Changes to a nanobody against a DUF2171 domain-containing protein

Target, the DUF2171 domain-containing protein from Deinobacterium chartae: MDNIFSSIREHMPVLDVTETQVGTVDRLEDDRIKLTRDENQRHHWIPLEWVDRVDENVHLKLPLTEITARWQEEHAGKE
Starting nanobody, numbered sequentially along its chain: QVQLVETGGGSVQAGDSLTLSCAASERISSLVAVGWYRQVPGKEREPVAALNVKKGRTNYADSVEGRFTISRDNAKNTMYLRMSSLKPEDTAVYYCAAARLRGRYGPTVYWGQGTQVTVSS

Predicted starting complex, target first:
């Protein structure tokens, strides 16, 4: 099975197209990567379609400024 | 709060060169990423060029590769987009963007107001 997503593991850095770190893998879900909580205690999700390649890191196709504009963010707190 | 102000837009002829500037209210060295985007009316804003501030790595959209160059001058707190061999298809509003890691909120992205570039055939 030649699936580049099979190498994605917990704790791997996730890098943008210029190798700027976006976050760290919490776990792989069906069609997206869940990132560990950020400093605001929120998770974010990266669709697998944004993945370019996987080595010791998960490399994304997009710059960080676009990723943060489009990624799914956990809703902060409960009202 | 990082303020970004673009200058240098205008009208030029196909084949001309033009350099856009983006002045930042804070030191470029305190940012993690900078970039340029463009938007044609009725279309989504698209990335044009990106720069990893620490490592200096760049990335360009296929449509501008070899023609556009992103750069910065840390002393002037300014980043640039040098555009050469301009085509009518490059006509758009150009935006600079920058990201900072702030301990409270993770990466925060700031945008400029945009500058119009018009390339006539």
């Amino acid at each position: 099975m030649d699936n580049i997503f099979s190498s994605i593991r917990e704790h791997m850095p996730v890098l943008d197209v210029t190798e700027t770190q976006v976050g760290t893998v919490d776990r792989l879900e069906d069609d997206r990567i869940k990132l560990t909580r950020d400093e605001n205690q929120r998770h974010h999700w990266i669709p697998l379609e944004w993945v370019d390649r996987v080595d010791e890191n998960v490399h994304l196709k997009l710059p960080l400024t676009e990723i943060t504009a489009r990624w799914q963010e956990e809703h902060a707190g409960k009202e | 709060q990082v303020q970004l102000v673009e200058t240098g837009g205008g009208s030029v002829q196909a084949g001309d060169s033009l350099t856009l500037s983006c002045a930042a209210s804070e030191r470029i060295s305190s940012l993690v990423a900078v970039g340029w985007y463009r938007q044609v009316p009725g279309k989504e804003r698209e990335p044009v060029a990106a720069l990893n501030v620490k490592k200096g790595r760049t990335n360009y959209a296929d449509s501008v590769e070899g023609r556009f160059t992103i750069s910065r001058d840390n002393a002037k707190n300014t980043m640039y987009l040098r555009m050469s061999s301009l085509k009518p298809e490059d006509t758009a509003v150009y935006y600079c963007a920058a990201a900072r890691l702030r301990g409270r909120y993770g990466p925060t992205v700031y945008w400029g107001q945009g500058t119009q570039v018009t390339v006539s055939s």

Every structure, contact and outcome below is computed; nothing here has been measured in a laboratory.

1. The starting nanobody is the first reference, the design each variant is compared with. R104 sits in CDR3 and makes no steady contact with the target. What does the replacement R104->N do?
Prediction: no clear change, so the reference stays. N104 makes no steady contact either. Swapping a charged side chain for a smaller polar one probably matters little where neither touches the target.

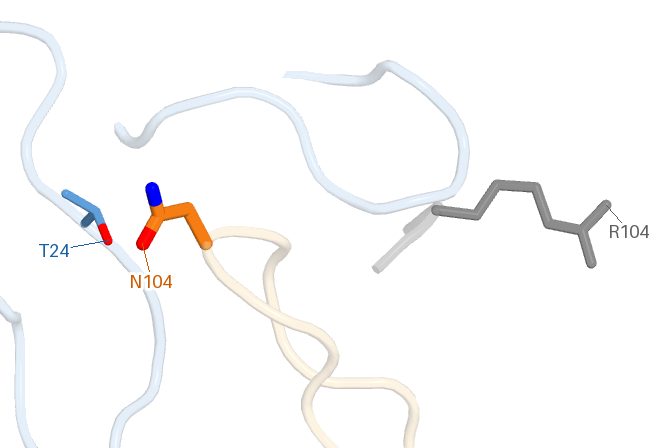
Close-up of R104->N near target T24, with the old side chain gray, the new one orange and the target blue. The close-ups each come from a single predicted structure, whose polar contacts are dashed; the discussion ignores those that don't recur across predictions.

2. Four replacements come together: R57->L and T58->L in CDR2, Y105->S and V109->Q in CDR3. How does the variant compare?
Prediction: a loss, and the reference is kept. In the reference, R57 packs against target T18 and E19 and forms a salt bridge with E19, while V109 packs against T65 and T68. T58 and Y105 only graze the target. Leucine cannot keep the salt bridge, which may contribute, but the variant's modelled pose is too uncertain to show new contacts, and the four effects cannot be separated.

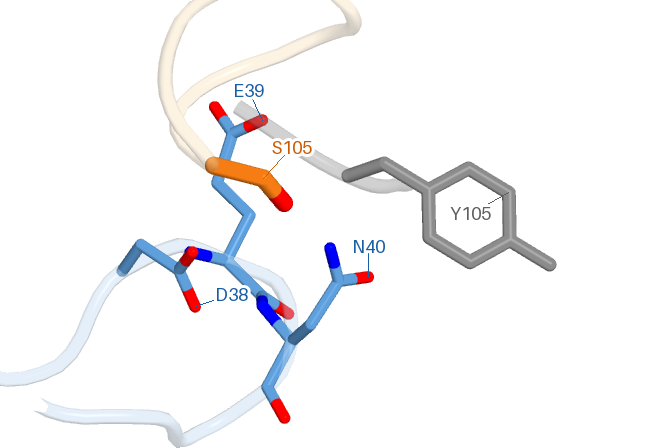
Close-up of Y105->S near target D38, E39 and N40, with the variant laid onto the earlier design's pose.

3. Two nonpolar side chains grow: A33->M in CDR1 and V109->I in CDR3. Does the extra bulk help?
Prediction: disfavored by the calculation; neither replacement is kept. A33 lightly touches target T20, and V109 already packs against T65 and T68. The added size may be hard to accommodate, but without a reliable pose for the variant this stays a guess, and either replacement could be responsible.

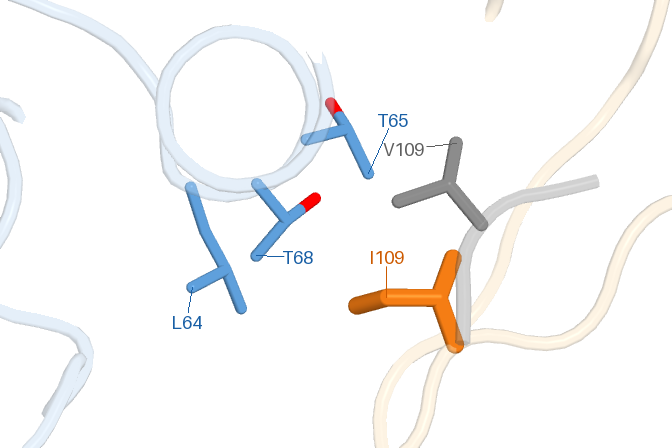
Close-up of V109->I near target L64, T65 and T68.

4. N52, in CDR2, hydrogen-bonds through its side chain to the backbone of target T18 and E19 and to T20, and packs on T18. P107, in CDR3, packs on L64, T68 and W71. What if the variant carries N52->Q and P107->M?
Prediction: a loss, with the reference unchanged. Glutamine has the same amide group as asparagine on a longer chain, so it may not reach the same partners equally well. Its new contacts cannot be read with confidence, and the share owed to P107->M is unknown.

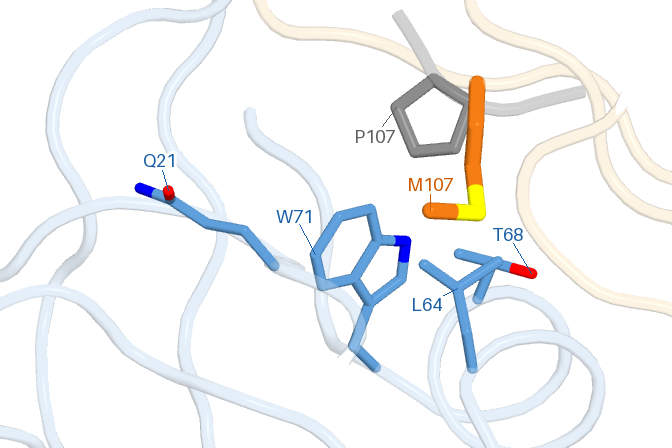
Close-up of P107->M near target Q21, L64, T68 and W71, with the variant laid onto the earlier design's pose.

5. G106 lies in CDR3, has no side chain and makes no steady contact with the target. What does the single replacement G106->V bring?
Prediction: a large gain, and G106->V is carried forward into a new reference. V106 packs against target D38, E39 and N40. Nearby, the backbone of R104 now hydrogen-bonds with E39, and Y105 hydrogen-bonds to Q21. The likely reason is that valine supplies a nonpolar surface where glycine offers none.

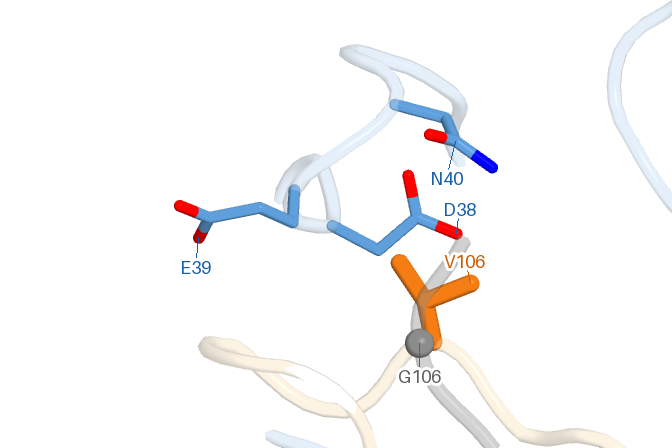
Close-up of G106->V near target D38, E39 and N40.

6. In the new reference, Y105 hydrogen-bonds to target Q21 and packs on Q21, V22 and G23. R57 still packs on T18 and E19 and pairs with E19. What follows from R57->A with Y105->D?
Prediction: strongly disfavored, so both residues stay as they were. A57 keeps only its packing on T18, and D105 has just a hydrogen bond to T24. R104's backbone bonds with E39 disappear too, although V106 gains packing on W71 and P107 on V22. Losing the broad aromatic ring of Y105 is a plausible cause, but the pair is not separated here.

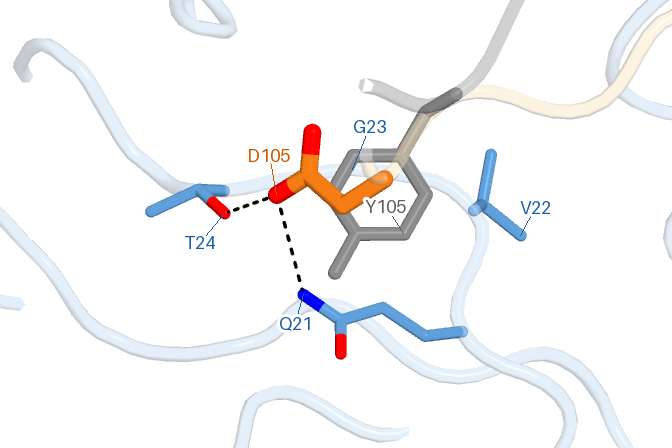
Close-up of Y105->D near target Q21, V22, G23 and T24.

7. Now N52->Y in CDR2 is joined by G103->R in CDR3, where G103 only brushes target E39. Can the larger side chains be accommodated?
Prediction: a large loss, and the reference stands. N52 had been bonded to T18, E19 and T20. Tyrosine is far bulkier than asparagine and may not fit that spot, though the modelled pose is not dependable enough to confirm this, and G103->R may share the blame.

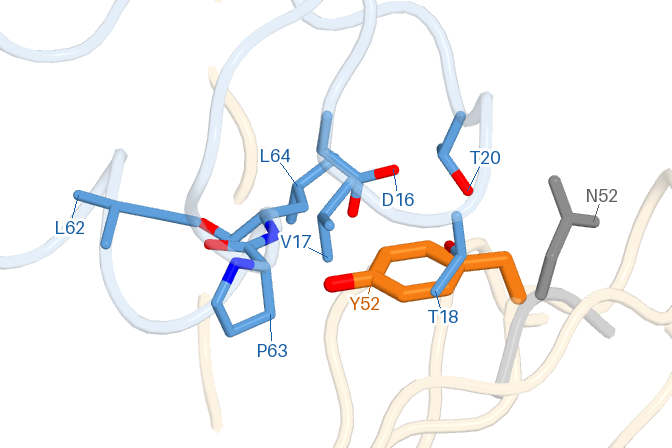
Close-up of N52->Y near target D16, V17, T18, T20, L62, P63 and L64, with the variant laid onto the earlier design's pose.

8. A50, in CDR2, lightly touches target T18 and P63, and P107 packs on T68 and W71. How does a variant with A50->G and P107->D fare?
Prediction: much worse than the reference, which is retained. Aspartate puts a negative charge where P107 had offered a nonpolar surface to W71, a poor exchange in general. The variant's own contacts remain unclear, and A50->G cannot be ruled out as a contributor.

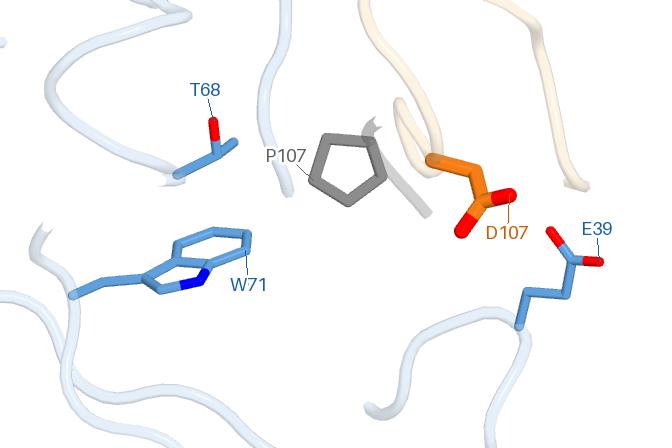
Close-up of P107->D near target E39, T68 and W71.

9. R57 and R104 each form a salt bridge with a target glutamate, E19 and E39 respectively, and R104 also hydrogen-bonds to E39 through its backbone. What if they become R57->L and R104->H?
Prediction: no clear change, so neither replacement is carried forward. L57 still packs on T18 and E19, and H104 packs on E39, but the salt bridges and R104's backbone bonds are no longer seen. The packing that remains may offset what is lost; the contacts alone do not settle it.

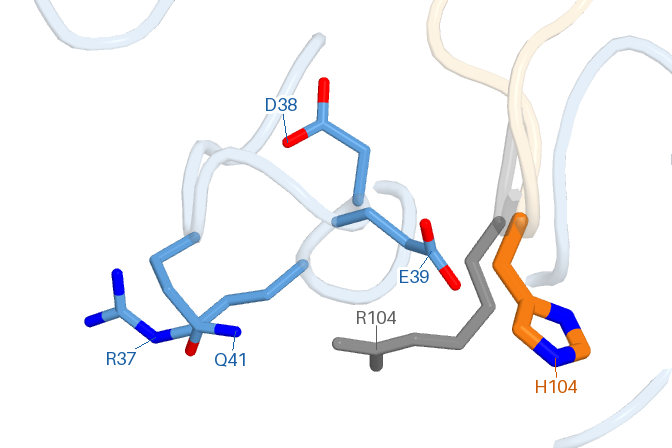
Close-up of R104->H near target R37, D38, E39 and Q41.

10. Y105 is replaced by itself this time. What does Y105->G cost or gain?
Prediction: a large loss, and Y105 stays. The hydrogen bond to target Q21 and the packing on Q21, V22 and G23 are gone, leaving G105 only a slight touch on E39. The whole pose shifts: V106 gives up E39 and N40 for W71, and R104 loses its backbone-to-backbone bond with E39. Because this is a single replacement, the loss belongs to Y105->G, probably because glycine has no side chain to fill the space.

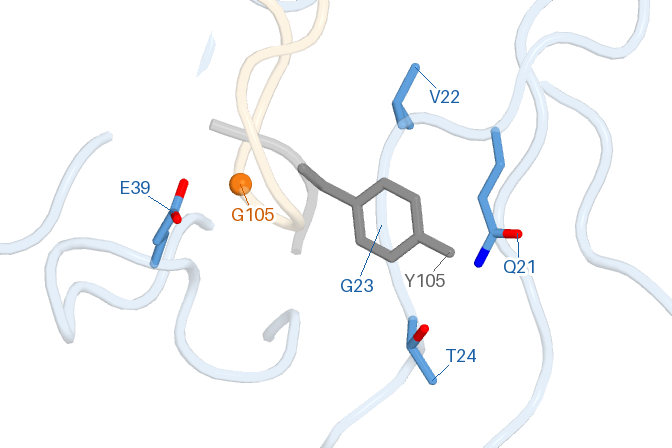
Close-up of Y105->G near target Q21, V22, G23, T24 and E39.

11. Could a long, charged side chain stand in for the tyrosine? Y105->R is tried with G56->D, a CDR2 position without steady target contact.
Prediction: strongly disfavored; the reference is unchanged. R105 keeps the hydrogen bond to target Q21 but not the packing on Q21, V22 and G23. V106 also leaves E39 and N40, and P107 leaves T68. Arginine has length but no aromatic ring, which may be what is missed. D56 makes no steady contact, yet its effect is not isolated.

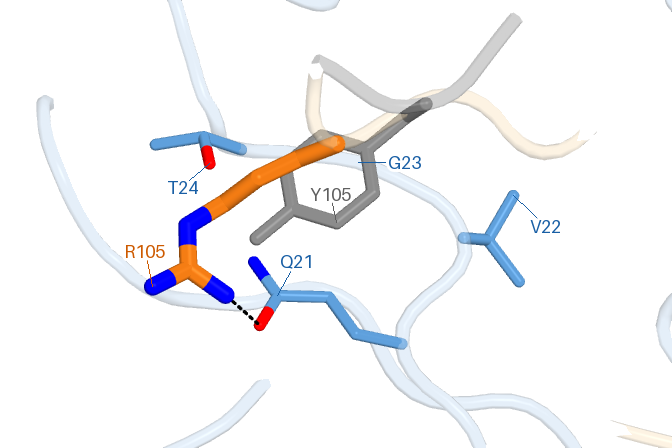
Close-up of Y105->R near target Q21, V22, G23 and T24.

12. What does R104->P, alone, do to the position that pairs with target E39?
Prediction: a large loss, and R104 is kept. P104 has no steady target contact: the salt bridge and both kinds of backbone bond with E39 vanish, and V106 no longer packs on N40. Proline's ring restricts the backbone, so it may prevent the loop from taking the shape it needs.

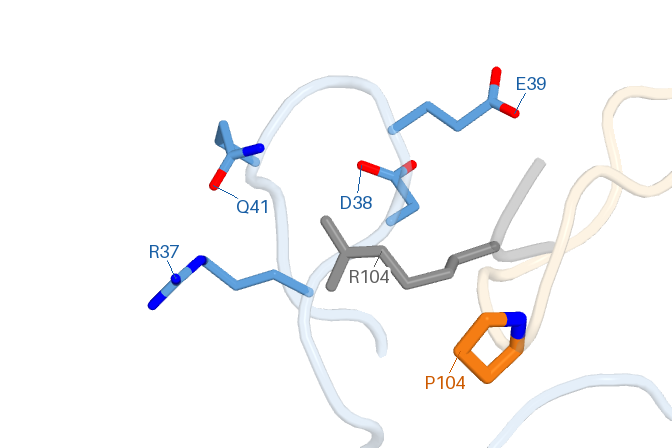
Close-up of R104->P near target R37, D38, E39 and Q41.

13. Two contact residues change together, N52->I and Y105->D. Can the interface tolerate both?
Prediction: far worse than the reference, which stays in place. Isoleucine's side chain cannot form the hydrogen bonds that N52 makes with target T18, E19 and T20, a likely part of the cost. No trustworthy pose shows what replaces them, and the two effects remain mixed.

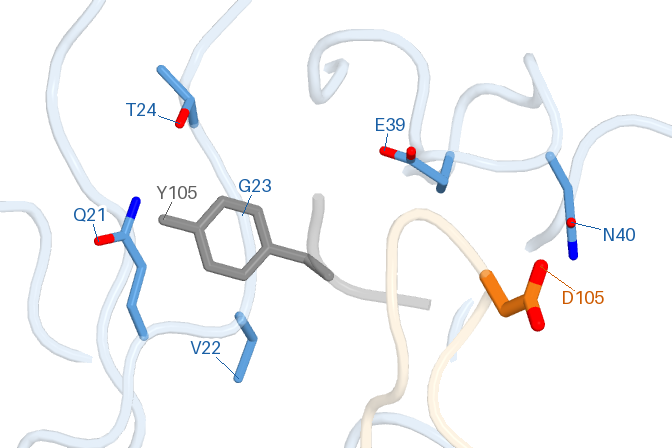
Close-up of Y105->D near target Q21, V22, G23, T24, E39 and N40, with the variant laid onto the earlier design's pose.

14. What if N52 alone becomes a longer, positively charged residue, N52->K?
Prediction: a large loss, so N52 remains. K52 still hydrogen-bonds to the backbone of target E19 and packs on T20, but the contacts with T18 and the hydrogen bond to T20 are lost. Neighboring K55 also loses its salt bridge with E19. Lysine's greater length and charge may suit this small polar site poorly.

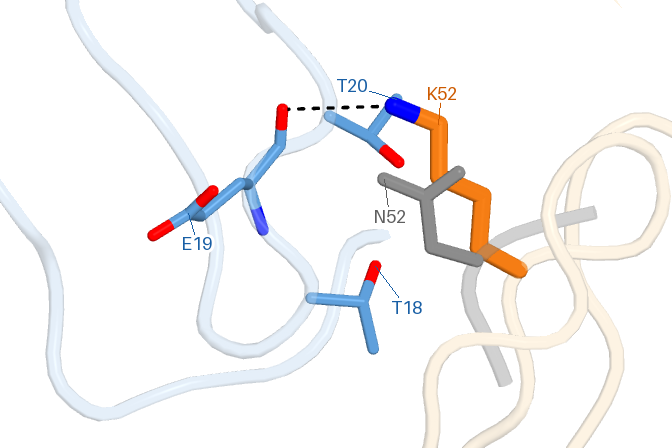
Close-up of N52->K near target T18, E19 and T20.

15. A33->V adds modest nonpolar bulk in CDR1, while R57->K keeps a positive charge in CDR2. What is the joint effect?
Prediction: a gain, and both replacements are carried forward in a new reference. V33 packs on target T20 as well as L64, where A33 packed on L64 alone. K57 keeps the packing on T18 and E19, though the salt bridge with E19 is not seen. The larger valine may cover more nonpolar surface, but the gain cannot be assigned to either replacement.

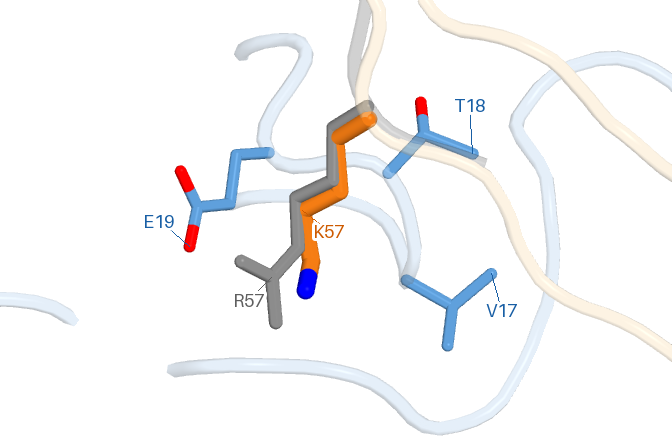
Close-up of R57->K near target V17, T18 and E19.

16. Four replacements arrive together: K54->E in CDR2, and R102->L, R104->I and P107->F in CDR3. What do they do as a set?
Prediction: a further gain, and all four are carried forward. I104 keeps the backbone bonds with target E39 without arginine's salt bridge. F107 packs on V22, L64 and T68, whereas P107 packed on T68 and W71. T108 gains a hydrogen bond to Q72, while K55 loses its salt bridge with E19. E54 and L102 make no steady contact. Phenylalanine's larger nonpolar surface may help, but no single replacement earns the credit.

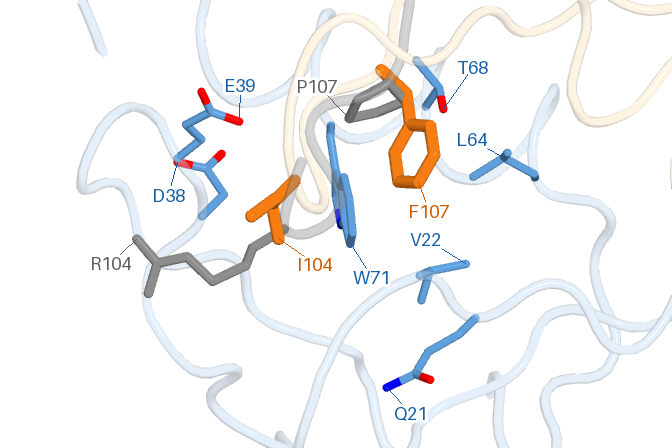
Close-up of P107->F and R104->I near target Q21, V22, D38, E39, L64, T68 and W71.

The best design overall is this last variant, with a large predicted gain over the starting nanobody. It carries A33->V, K54->E, R57->K, R102->L, R104->I, G106->V and P107->F: QVQLVETGGGSVQAGDSLTLSCAASERISSLVVVGWYRQVPGKEREPVAALNVEKGKTNYADSVEGRFTISRDNAKNTMYLRMSSLKPEDTAVYYCAAARLLGIYVFTVYWGQGTQVTVSS

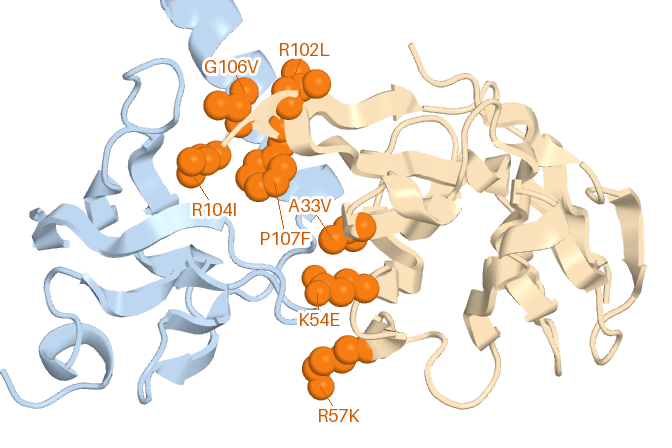
The whole final complex, with the target pale blue, the binder pale orange and the side chains that differ from the start shown as orange spheres.

What this target wants from a binder

The predictions favor a CDR3 that places nonpolar and aromatic side chains along the target. The clearest case is position 106, where valine beside D38, E39 and N40 is favored over glycine. Position 105 favors tyrosine, touching Q21, V22 and G23: glycine alone is costly, and serine, aspartate and arginine appear only in losing combinations. Position 107 seems to suit a large nonpolar residue such as phenylalanine, and aspartate looks risky, though every test there was mixed.

In CDR2, position 52 favors asparagine, small and polar, bonded to T18 and T20. Lysine alone is costly, and every other replacement tried there lost in company. Position 57 is more forgiving, since lysine, and even leucine, can keep packing on T18 and E19. Position 33 may welcome valine, while methionine appears only in a losing pair.

Position 104 tolerates several side chains, but proline is best avoided. Salt bridges with E19 and E39 seem dispensable when other contacts hold.